The target is 2-amino-4-hydroxy-6-hydroxymethyldihydropteridine pyrophosphokinase, a folate biosynthesis enzyme, from Bacteroidales. The site combines a loop with neighbouring helices and a little strand, mixing hydrophobic and charged side chains.

Target sequence: MDKSISCTIGLGSNTPDREYQITKAIEHICAYLQKCSISSVYESEACNGKDKPYLNAVIHGSTTHDYDTVVKFLKDWEAECGRTQVDTLEGIIPIDLDLVIWDEHIKRPKDFERHYFNLGYRELLAKGAYETM

Starting 81-residue minibinder: SERARIKAEAERLLARLGRPVHGRTASLSIVEDGSYVLIALDPPDDPDAREINARLFRLERAGSGLRLVSEERFRVPAPRR

A model of the two together, with the target as the first chain:
């Protein structure tokens, strides 16, 4: 059996070009993963009630890369898309890519519990019900 | 494996609490804070159902055993029939 590891990634964007940002991120990530299941794109309110609303999506897939390599891949894309510390403090997020579940371990439990993640995640559960859950 | 062992342990606990799950349609995840999440898809009562029930259980280690923290219920589209 090939040594593939599953992962689940949360995506978010709240800039004026958020539709483009989500689309490009989905394309970029699914080209990187060996398999790729993608949720619908949906909108969520910013948690602080002040920032612009987000578009979100969730991706589930597999990879032979290790955890740190995938995390760096995601962070590099965030930077490529113009994410900065200053903008983040101002609530301006061109793209946010979070590795929420890795090898059936929930790495980001607070994100796992949030509406902006669990809508897409539960959609993917339904699509992949044949998987061992 | 450790995950499979904990999953079996969780399934036994849930059965004792009157909340049995079908192991074939249940999956366990390990949370970074040391707790666990078990998600179970329940078989439909009606073979023509378009949705099925799902349950999410949060569990944590309590001494040598497991403790049920919470149960959340939700519905998902039925897999292919």
């Amino acid at each position: 059996m090939d040594k593939s590891i599953s992962c689940t990634i949360g995506l978010g964007s709240n800039t004026p070009d958020r539709e483009y940002q989500i689309t490009k991120a989905i394309e970029h990530i699914c080209a990187y993963l060996q398999k790729c299941s993608i949720s619908s794109v949906y909108e969520s309110e910013a948690c602080n009630g002040k920032d612009k609303p987000y578009l979100n999506a969730v991706i589930h897939g597999s990879t032979t890369h290790d955890y740190d390599t995938v995390v760096k891949f995601l962070k590099d894309w965030e930077a490529e898309c113009g994410r900065t510390q200053v903008d983040t403090l101002e609530g301006i997020i061109p793209i946010d890519l979070d590795l929420v579940i890795w090898d059936e371990h929930i790495k980001r439990p607070k994100d796992f519990e949030r509406h902006y993640f669990n809508l897409g995640y539960r959609e993917l559960l339904a699509k992949g019900a044949y998987e061992t859950m | 494996s450790e995950r499979a062992r904990i999953k079996a342990e969780a399934e036994r606990l849930l059965a004792r609490l009157g909340r049995p799950v079908h192991g074939r349609t249940a999956s366990l995840s390990i949370v970074e804070d040391g707790s666990y999440v078990l998600i179970a898809l329940d078989p439909p009562d009606d073979p023509d159902a378009r949705e099925i029930n799902a349950r999410l259980f949060r569990l944590e280690r309590a001494g040598s055993g497991l403790r049920l923290v919470s149960e959340e219920r939700f519905r998902v589209p039925a897999p292919r029939r």

Every structure here is computed, and every gain or loss reflects a prediction about the interface rather than a measurement. Each design is made from, and compared with, the best so far, called the incumbent. Mutations are always in the binder.

## Design 1: Arg3 and Ser29

Problem: Arg3, in the binder's first helix, forms a salt bridge with target Glu104, while Ser29, in its first strand, rests against target Ile106. What does p.Arg3Ile/p.Ser29Thr do?

Solution: It gives a predicted loss, with no reliable pose. Removing the charge pair may be responsible, but neither mutation is tested alone.

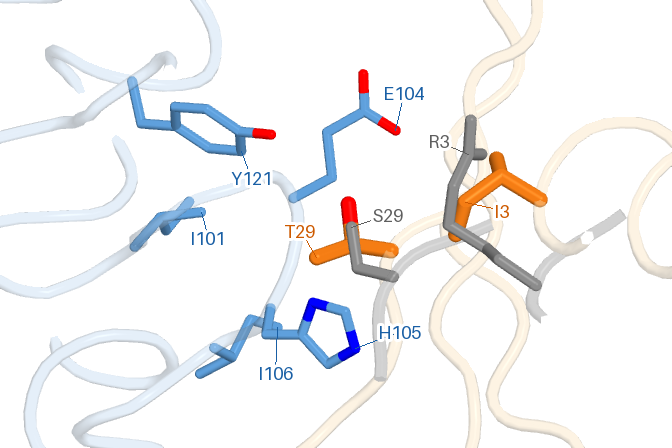
Mutations p.Arg3Ile/p.Ser29Thr near target Glu104 and Ile106, with old side chains gray, new ones orange and target residues blue. These views use one predicted model apiece and draw its polar contacts as dashes; some don't hold up in repeat predictions, and the text doesn't count them.

## Design 2: Leu28

Problem: Leu28, in the first strand, only grazes target Glu104. Does p.Leu28Ile matter?

Solution: The prediction is essentially unchanged, so the incumbent stays. Isoleucine grazes the same residue, and a new salt bridge between binder Arg24 and target Glu131 brings no evident benefit.

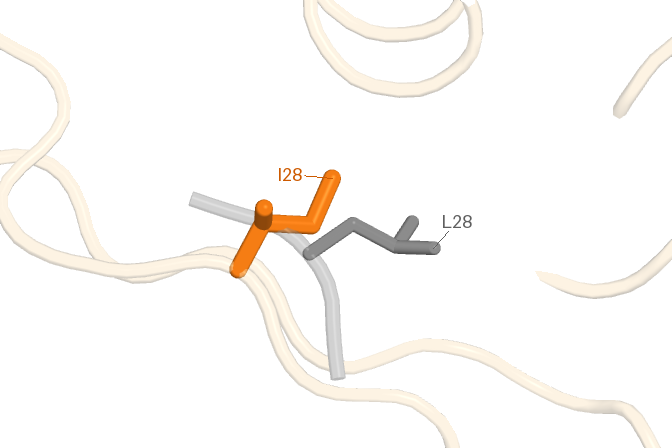
Mutation p.Leu28Ile, with no target residue close enough to draw.

## Design 3: Ile30

Problem: First-strand Ile30 lies against target His105 and makes backbone hydrogen bonds with target Glu104 and Ile106. How does p.Ile30Glu fare?

Solution: A predicted loss follows, and the binder's placement is uncertain. Glutamate may cover the histidine ring less well than a hydrophobic side chain does.

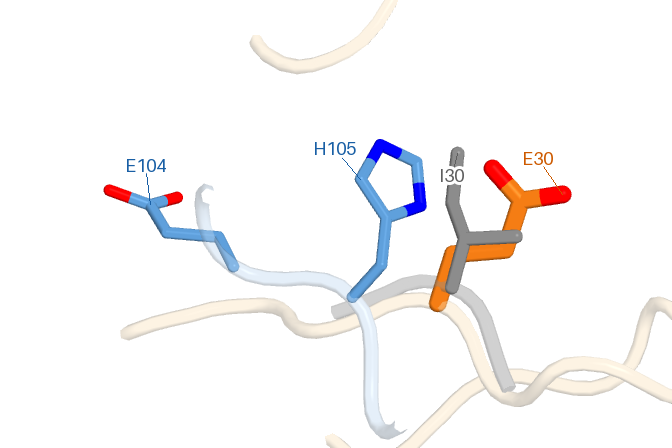
Mutation p.Ile30Glu beside target Glu104 and His105.

## Design 4: Glu32

Problem: Binder loop residue Glu32 pairs its backbone with target Ile106 and forms a salt bridge alongside target Lys107. What comes of p.Glu32Phe?

Solution: This is a predicted loss, without a dependable pose. Phenylalanine cannot supply the salt bridge, which plausibly contributes.

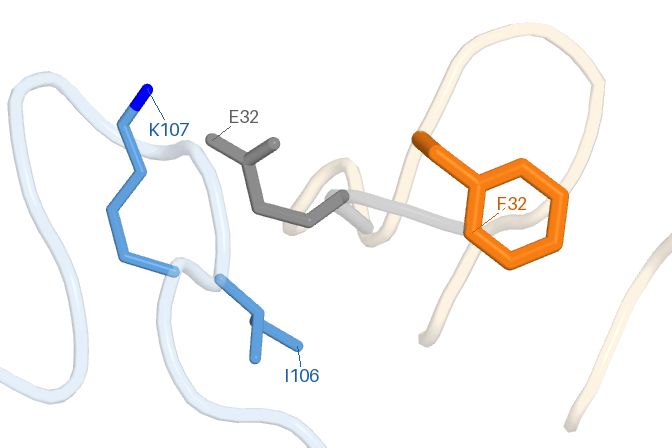
Mutation p.Glu32Phe with target Ile106 and Lys107.

## Design 5: Val37

Problem: Val37, in the second strand, sits against target Ile106 and Phe112. What is the effect of p.Val37Trp?

Solution: The outcome is a predicted loss, and no convincing complex emerges. Tryptophan is probably too bulky for the hydrophobic space that valine fills.

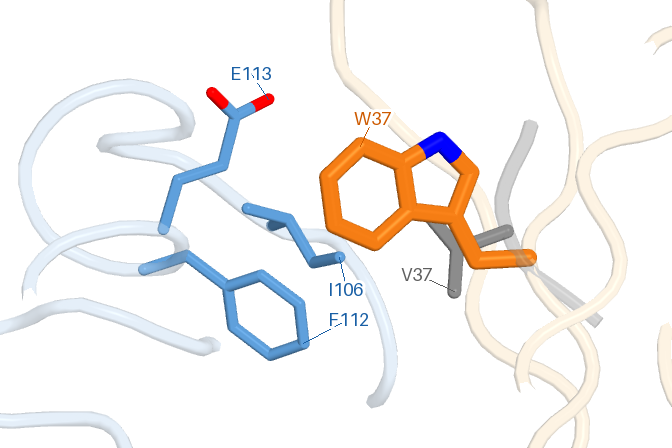
Mutation p.Val37Trp near target Ile106, Phe112 and Glu113.

## Design 6: Ile30 and Glu72

Problem: Ile30 contacts the target loop around His105, and fourth-strand Glu72 forms a salt bridge with target Arg122. What about p.Ile30His/p.Glu72Tyr?

Solution: Together they bring a predicted loss and an unresolved pose. The binder gives up both an aliphatic side chain and a charge, and either could matter.

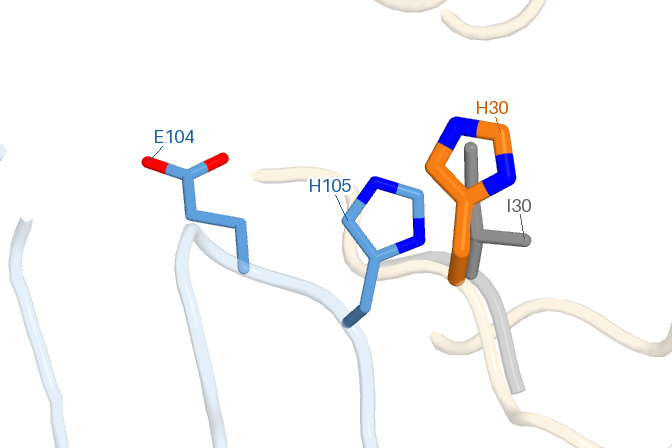
Mutation p.Ile30His beside target Glu104 and His105.

## Design 7: Ile30

Problem: With p.Ile30Gln, a neutral polar side chain replaces the one touching target His105. How does the prediction respond?

Solution: It shows a loss, with no trustworthy placement. Glutamine and glutamate both fall short, suggesting that isoleucine's hydrophobicity or preference for strands matters beyond any charge effect.

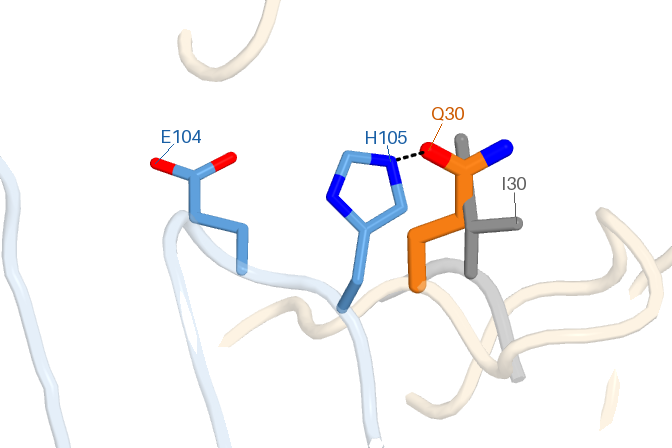
Mutation p.Ile30Gln with target Glu104 and His105.

## Design 8: Pro20 and Val31

Problem: In the binder's loops, Pro20 has no consistent target contact, while Val31 nestles against target Ile106 and Pro109. What does p.Pro20Ser/p.Val31Glu do?

Solution: The pair produces a predicted loss and leaves the pose in doubt. A charge may be unwelcome on that nonpolar patch, though replacing proline could also loosen the binder.

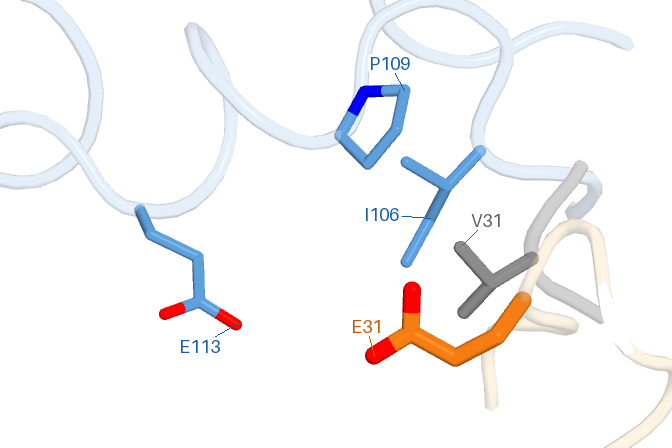
Mutation p.Val31Glu near target Ile106, Pro109 and Glu113.

## Design 9: Ala26 and Glu32

Problem: First-strand Ala26 makes no lasting target contact, and Glu32 engages target Ile106 and Lys107. How does p.Ala26Asp/p.Glu32Asp compare?

Solution: It registers a predicted loss, with no clear docking arrangement. The shorter Asp32 may reach the lysine poorly, or Asp26 may put charge near a hydrophobic surface.

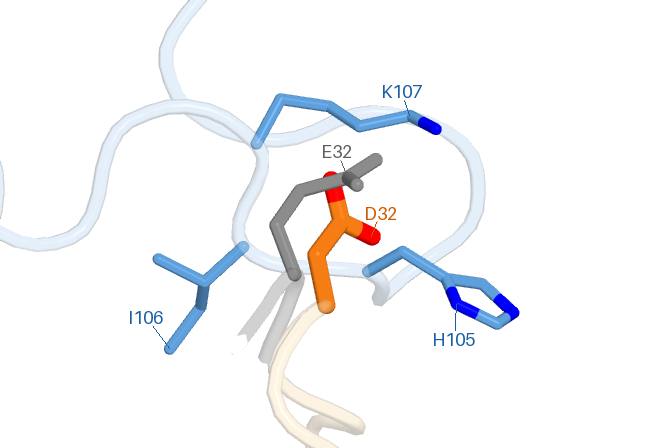
Mutation p.Glu32Asp with target His105, Ile106 and Lys107.

## Design 10: Lys7 and Ala26

Problem: Neither Lys7, in the first helix, nor Ala26 touches the target consistently. What happens with p.Lys7Arg/p.Ala26Ile?

Solution: A large predicted gain makes this the incumbent, and both mutations carry forward. Ile26 now meets target Leu125, while Arg7 has no steady partner. The added hydrophobic contact is a plausible explanation, although the two mutations are never separated.

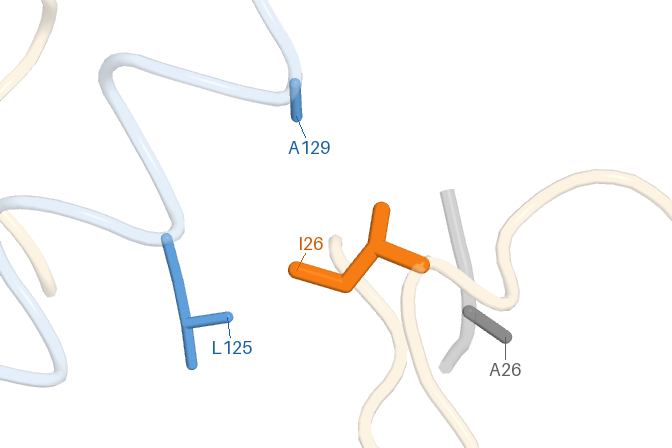
Mutation p.Ala26Ile near target Leu125 and Ala129, with the old binder laid onto the new pose.

## Design 11: Val31 and Glu32

Problem: Val31 touches target Ile106 and Pro109, and Glu32 pairs with target Lys107. Where does p.Val31Leu/p.Glu32Arg lead?

Solution: It leads to a large predicted loss and no reliable pose. Arginine may repel the lysine, with the larger leucine possibly adding strain.

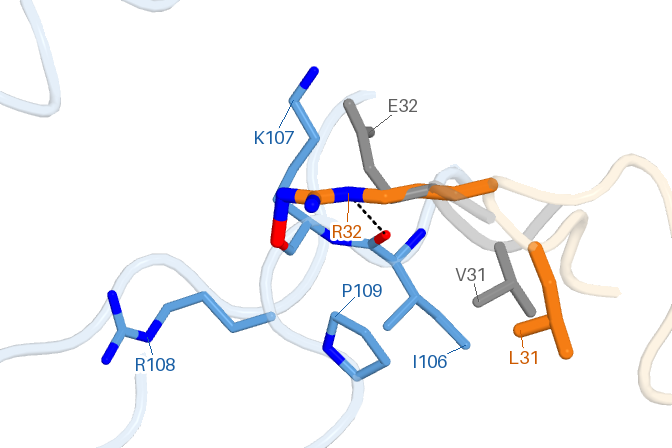
Mutations p.Val31Leu/p.Glu32Arg beside target Ile106, Lys107 and Pro109.

## Design 12: Phe74

Problem: Phe74, in the fourth strand, lies against target Arg122. What does p.Phe74Gln change?

Solution: The predicted loss is large, and the binder cannot be placed with confidence. An aromatic ring offers arginine a broad face that glutamine probably cannot match.

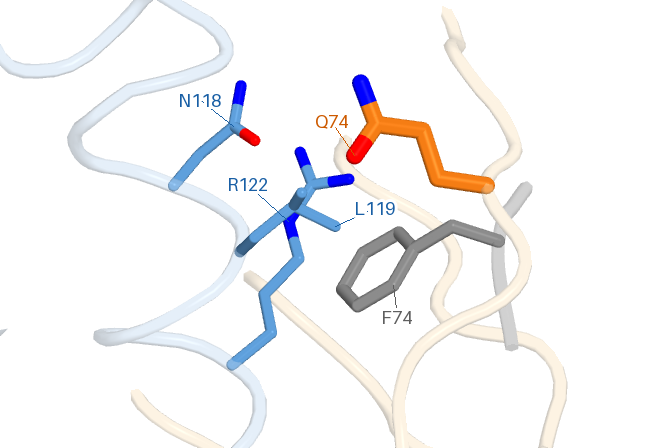
Mutation p.Phe74Gln near target Asn118, Leu119 and Arg122.

## Design 13: Val76

Problem: Further along that strand, Val76 contacts target Arg122 and Ala126. How does p.Val76Trp fare?

Solution: It suffers a large predicted loss, with the pose unsettled. The bulky ring may hold the binder's sheet away from the target helix.

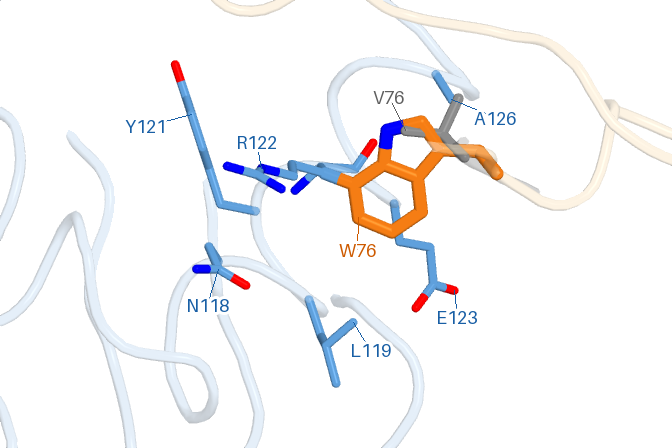
Mutation p.Val76Trp with target residues including Arg122, Glu123 and Ala126.

## Design 14: Ser27

Problem: First-strand Ser27 only brushes target Tyr121 and Leu125. What follows from p.Ser27Leu?

Solution: The predicted gain is large, and this design becomes the incumbent. Leu27 itself merely grazes target Glu104, but the pose shifts so that binder Leu28 settles against target Ile101, Glu104 and Ile106.

Binder Ser29 trades its packing against target Ile106 for backbone hydrogen bonds to that loop. Binder Ile30 gives up its bond to target Glu104 and its contact with His105. The benefit therefore seems indirect, arising from a reseated strand.

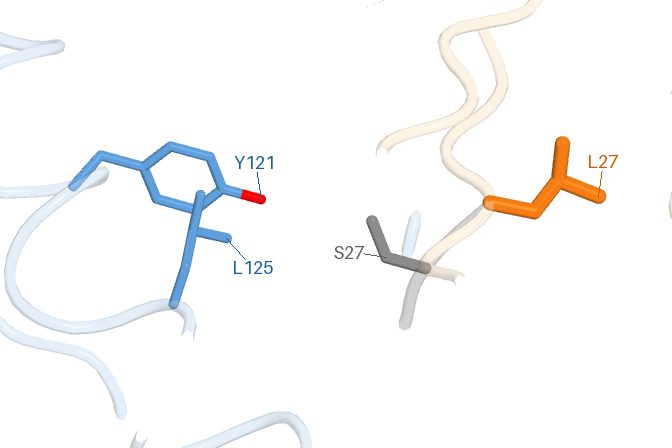
Mutation p.Ser27Leu with target Tyr121 and Leu125.

## Design 15: Arg24 and Leu28

Problem: First-strand Arg24 skims the target's C-terminal end, while Leu28 sits among target Ile101, Glu104, Ile106 and Phe112. What does p.Arg24Gln/p.Leu28Phe do?

Solution: A large predicted loss results. Gln24 has no steady contact, Phe28 only brushes target Glu104, and binder Ser29 loses its backbone pairing. New hydrogen bonds from binder Arg3 and Ser29 to the target backbone do not compensate. Phenylalanine may fit leucine's niche poorly, though its effect is not isolated.

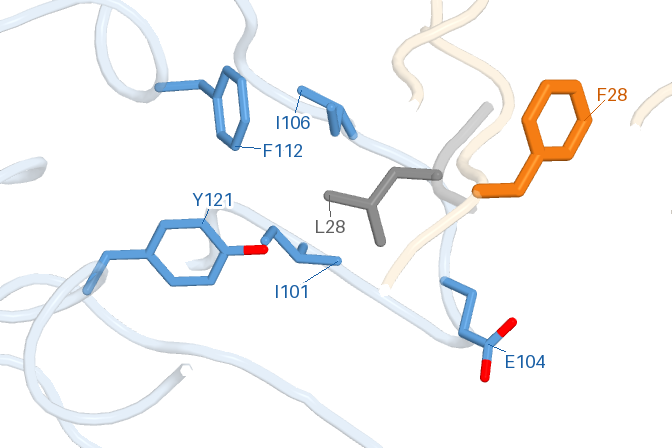
Mutation p.Leu28Phe near target Ile101, Glu104, Ile106 and Phe112.

## Design 16: Val31

Problem: In the shifted pose, Val31 rests on target His105. How does p.Val31Asn compare?

Solution: The prediction holds about level, and the incumbent stays. Asn31 makes no consistent contact, suggesting that this position is now peripheral.

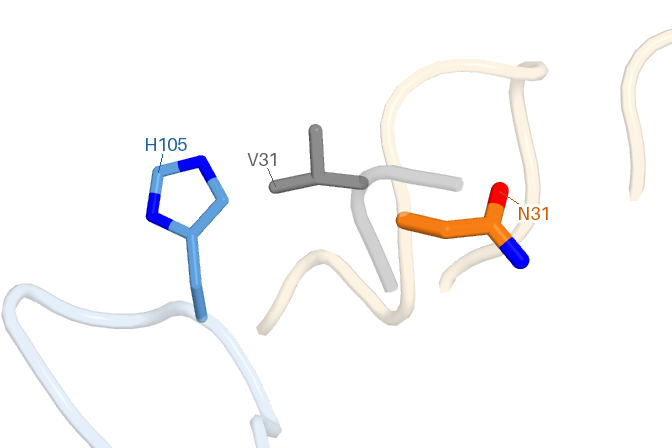
Mutation p.Val31Asn beside target His105.

## Design 17: Glu72

Problem: Glu72 forms a salt bridge with target Arg122. What happens when p.Glu72Asp shortens it?

Solution: There is no appreciable predicted change, and Glu72 is retained. Aspartate loses the bridge, which apparently adds little, perhaps because water competes for both charges.

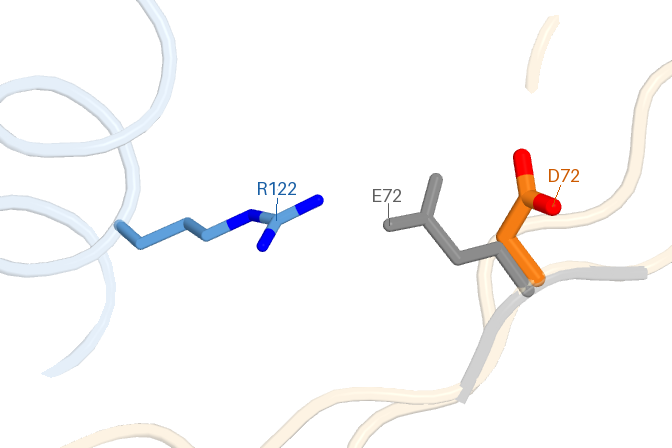
Mutation p.Glu72Asp with target Arg122.

## Design 18: Arg24 and Phe74

Problem: Arg24 lightly touches the target's C-terminal end, and Phe74 now covers target Arg122 and Leu125. What comes of p.Arg24Trp/p.Phe74Val?

Solution: The combination gives a large predicted loss. Trp24 makes only glancing contacts, Val74 keeps Arg122 but misses Leu125, and binder Leu56 parts from target Phe112. Losing the phenyl ring is a likely contributor, as in p.Phe74Gln, but tryptophan may share the blame.

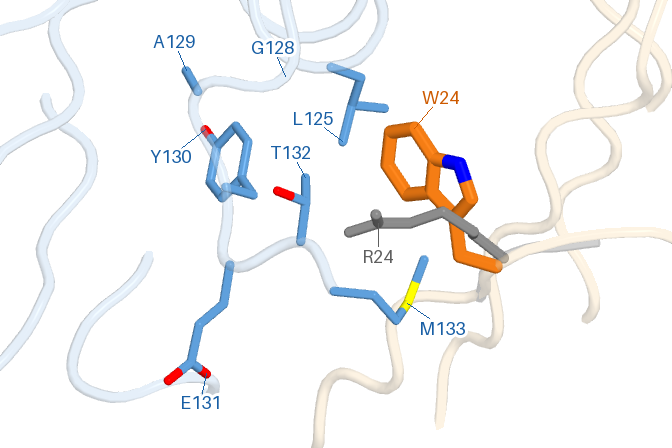
Mutation p.Arg24Trp near target residues including Leu125, Thr132 and Met133.

## Design 19: Arg24

Problem: Arg24 grazes target Gly128, Tyr130, Glu131 and Thr132. Does p.Arg24Lys make a difference?

Solution: The prediction is roughly a tie, so the incumbent remains. Lys24 has no lasting contact, while binder Pro77 meets target Glu123. Arginine's light contacts appear dispensable.

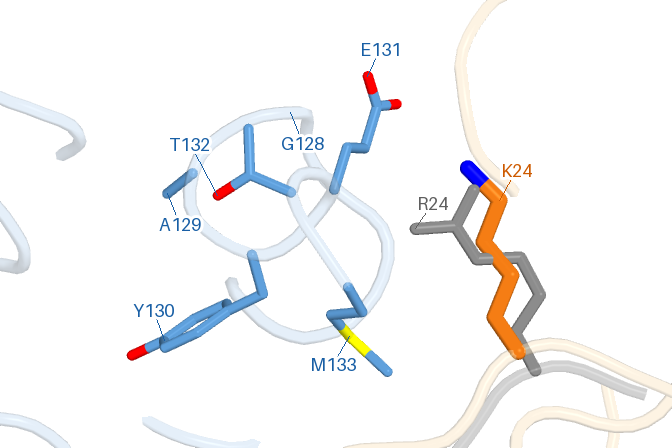
Mutation p.Arg24Lys with target residues Gly128 through Met133.

## What the target wants

The best overall is design 14, which carries p.Lys7Arg/p.Ala26Ile/p.Ser27Leu. It shows a large predicted gain over the start and has a confidently modelled interface.

Final sequence: SERARIRAEAERLLARLGRPVHGRTILLSIVEDGSYVLIALDPPDDPDAREINARLFRLERAGSGLRLVSEERFRVPAPRR

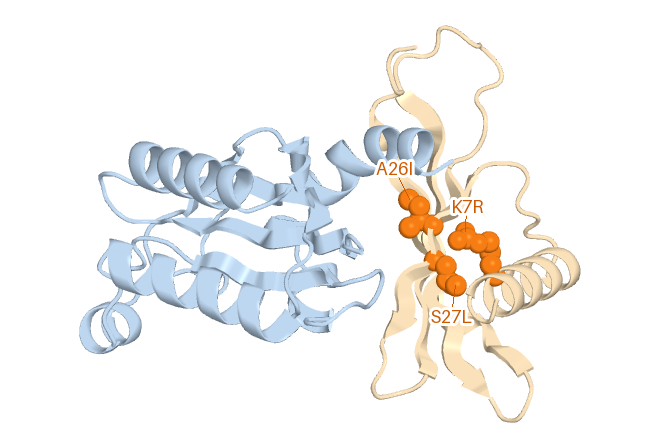
The whole final complex, with the target pale blue, the binder pale orange and side chains that differ from the start as orange spheres.

The predictions favor a binder strand paired with the target loop, here through backbone hydrogen bonds from Ser29 to target Glu104 and Ile106. Aliphatic side chains surround that pairing. Binder Leu28, Ile30, Val37 and Leu56 together cover target Ile101, Ile106, Pro109 and Phe112, while binder Ile39 meets target Tyr121 and Leu125. Leu27 is favored, apparently for how it seats the strand, as is Ile26 in combination with Arg7.

Against target Arg122, the predictions favor an aromatic ring at binder position 74 and a compact hydrophobic residue at 76. Salt bridges join binder Arg3, Arg58 and Glu72 to target Glu104, Glu113 and Arg122, respectively, though the last seems optional.

They disfavor tryptophan at binder positions 37 and 76, smaller replacements for Phe74, and possibly phenylalanine at 28. In the earlier pose, they also disfavor polar residues at 30 and every design that replaces Glu32. In the final pose, lysine at 24 and asparagine at 31 carry little predicted cost.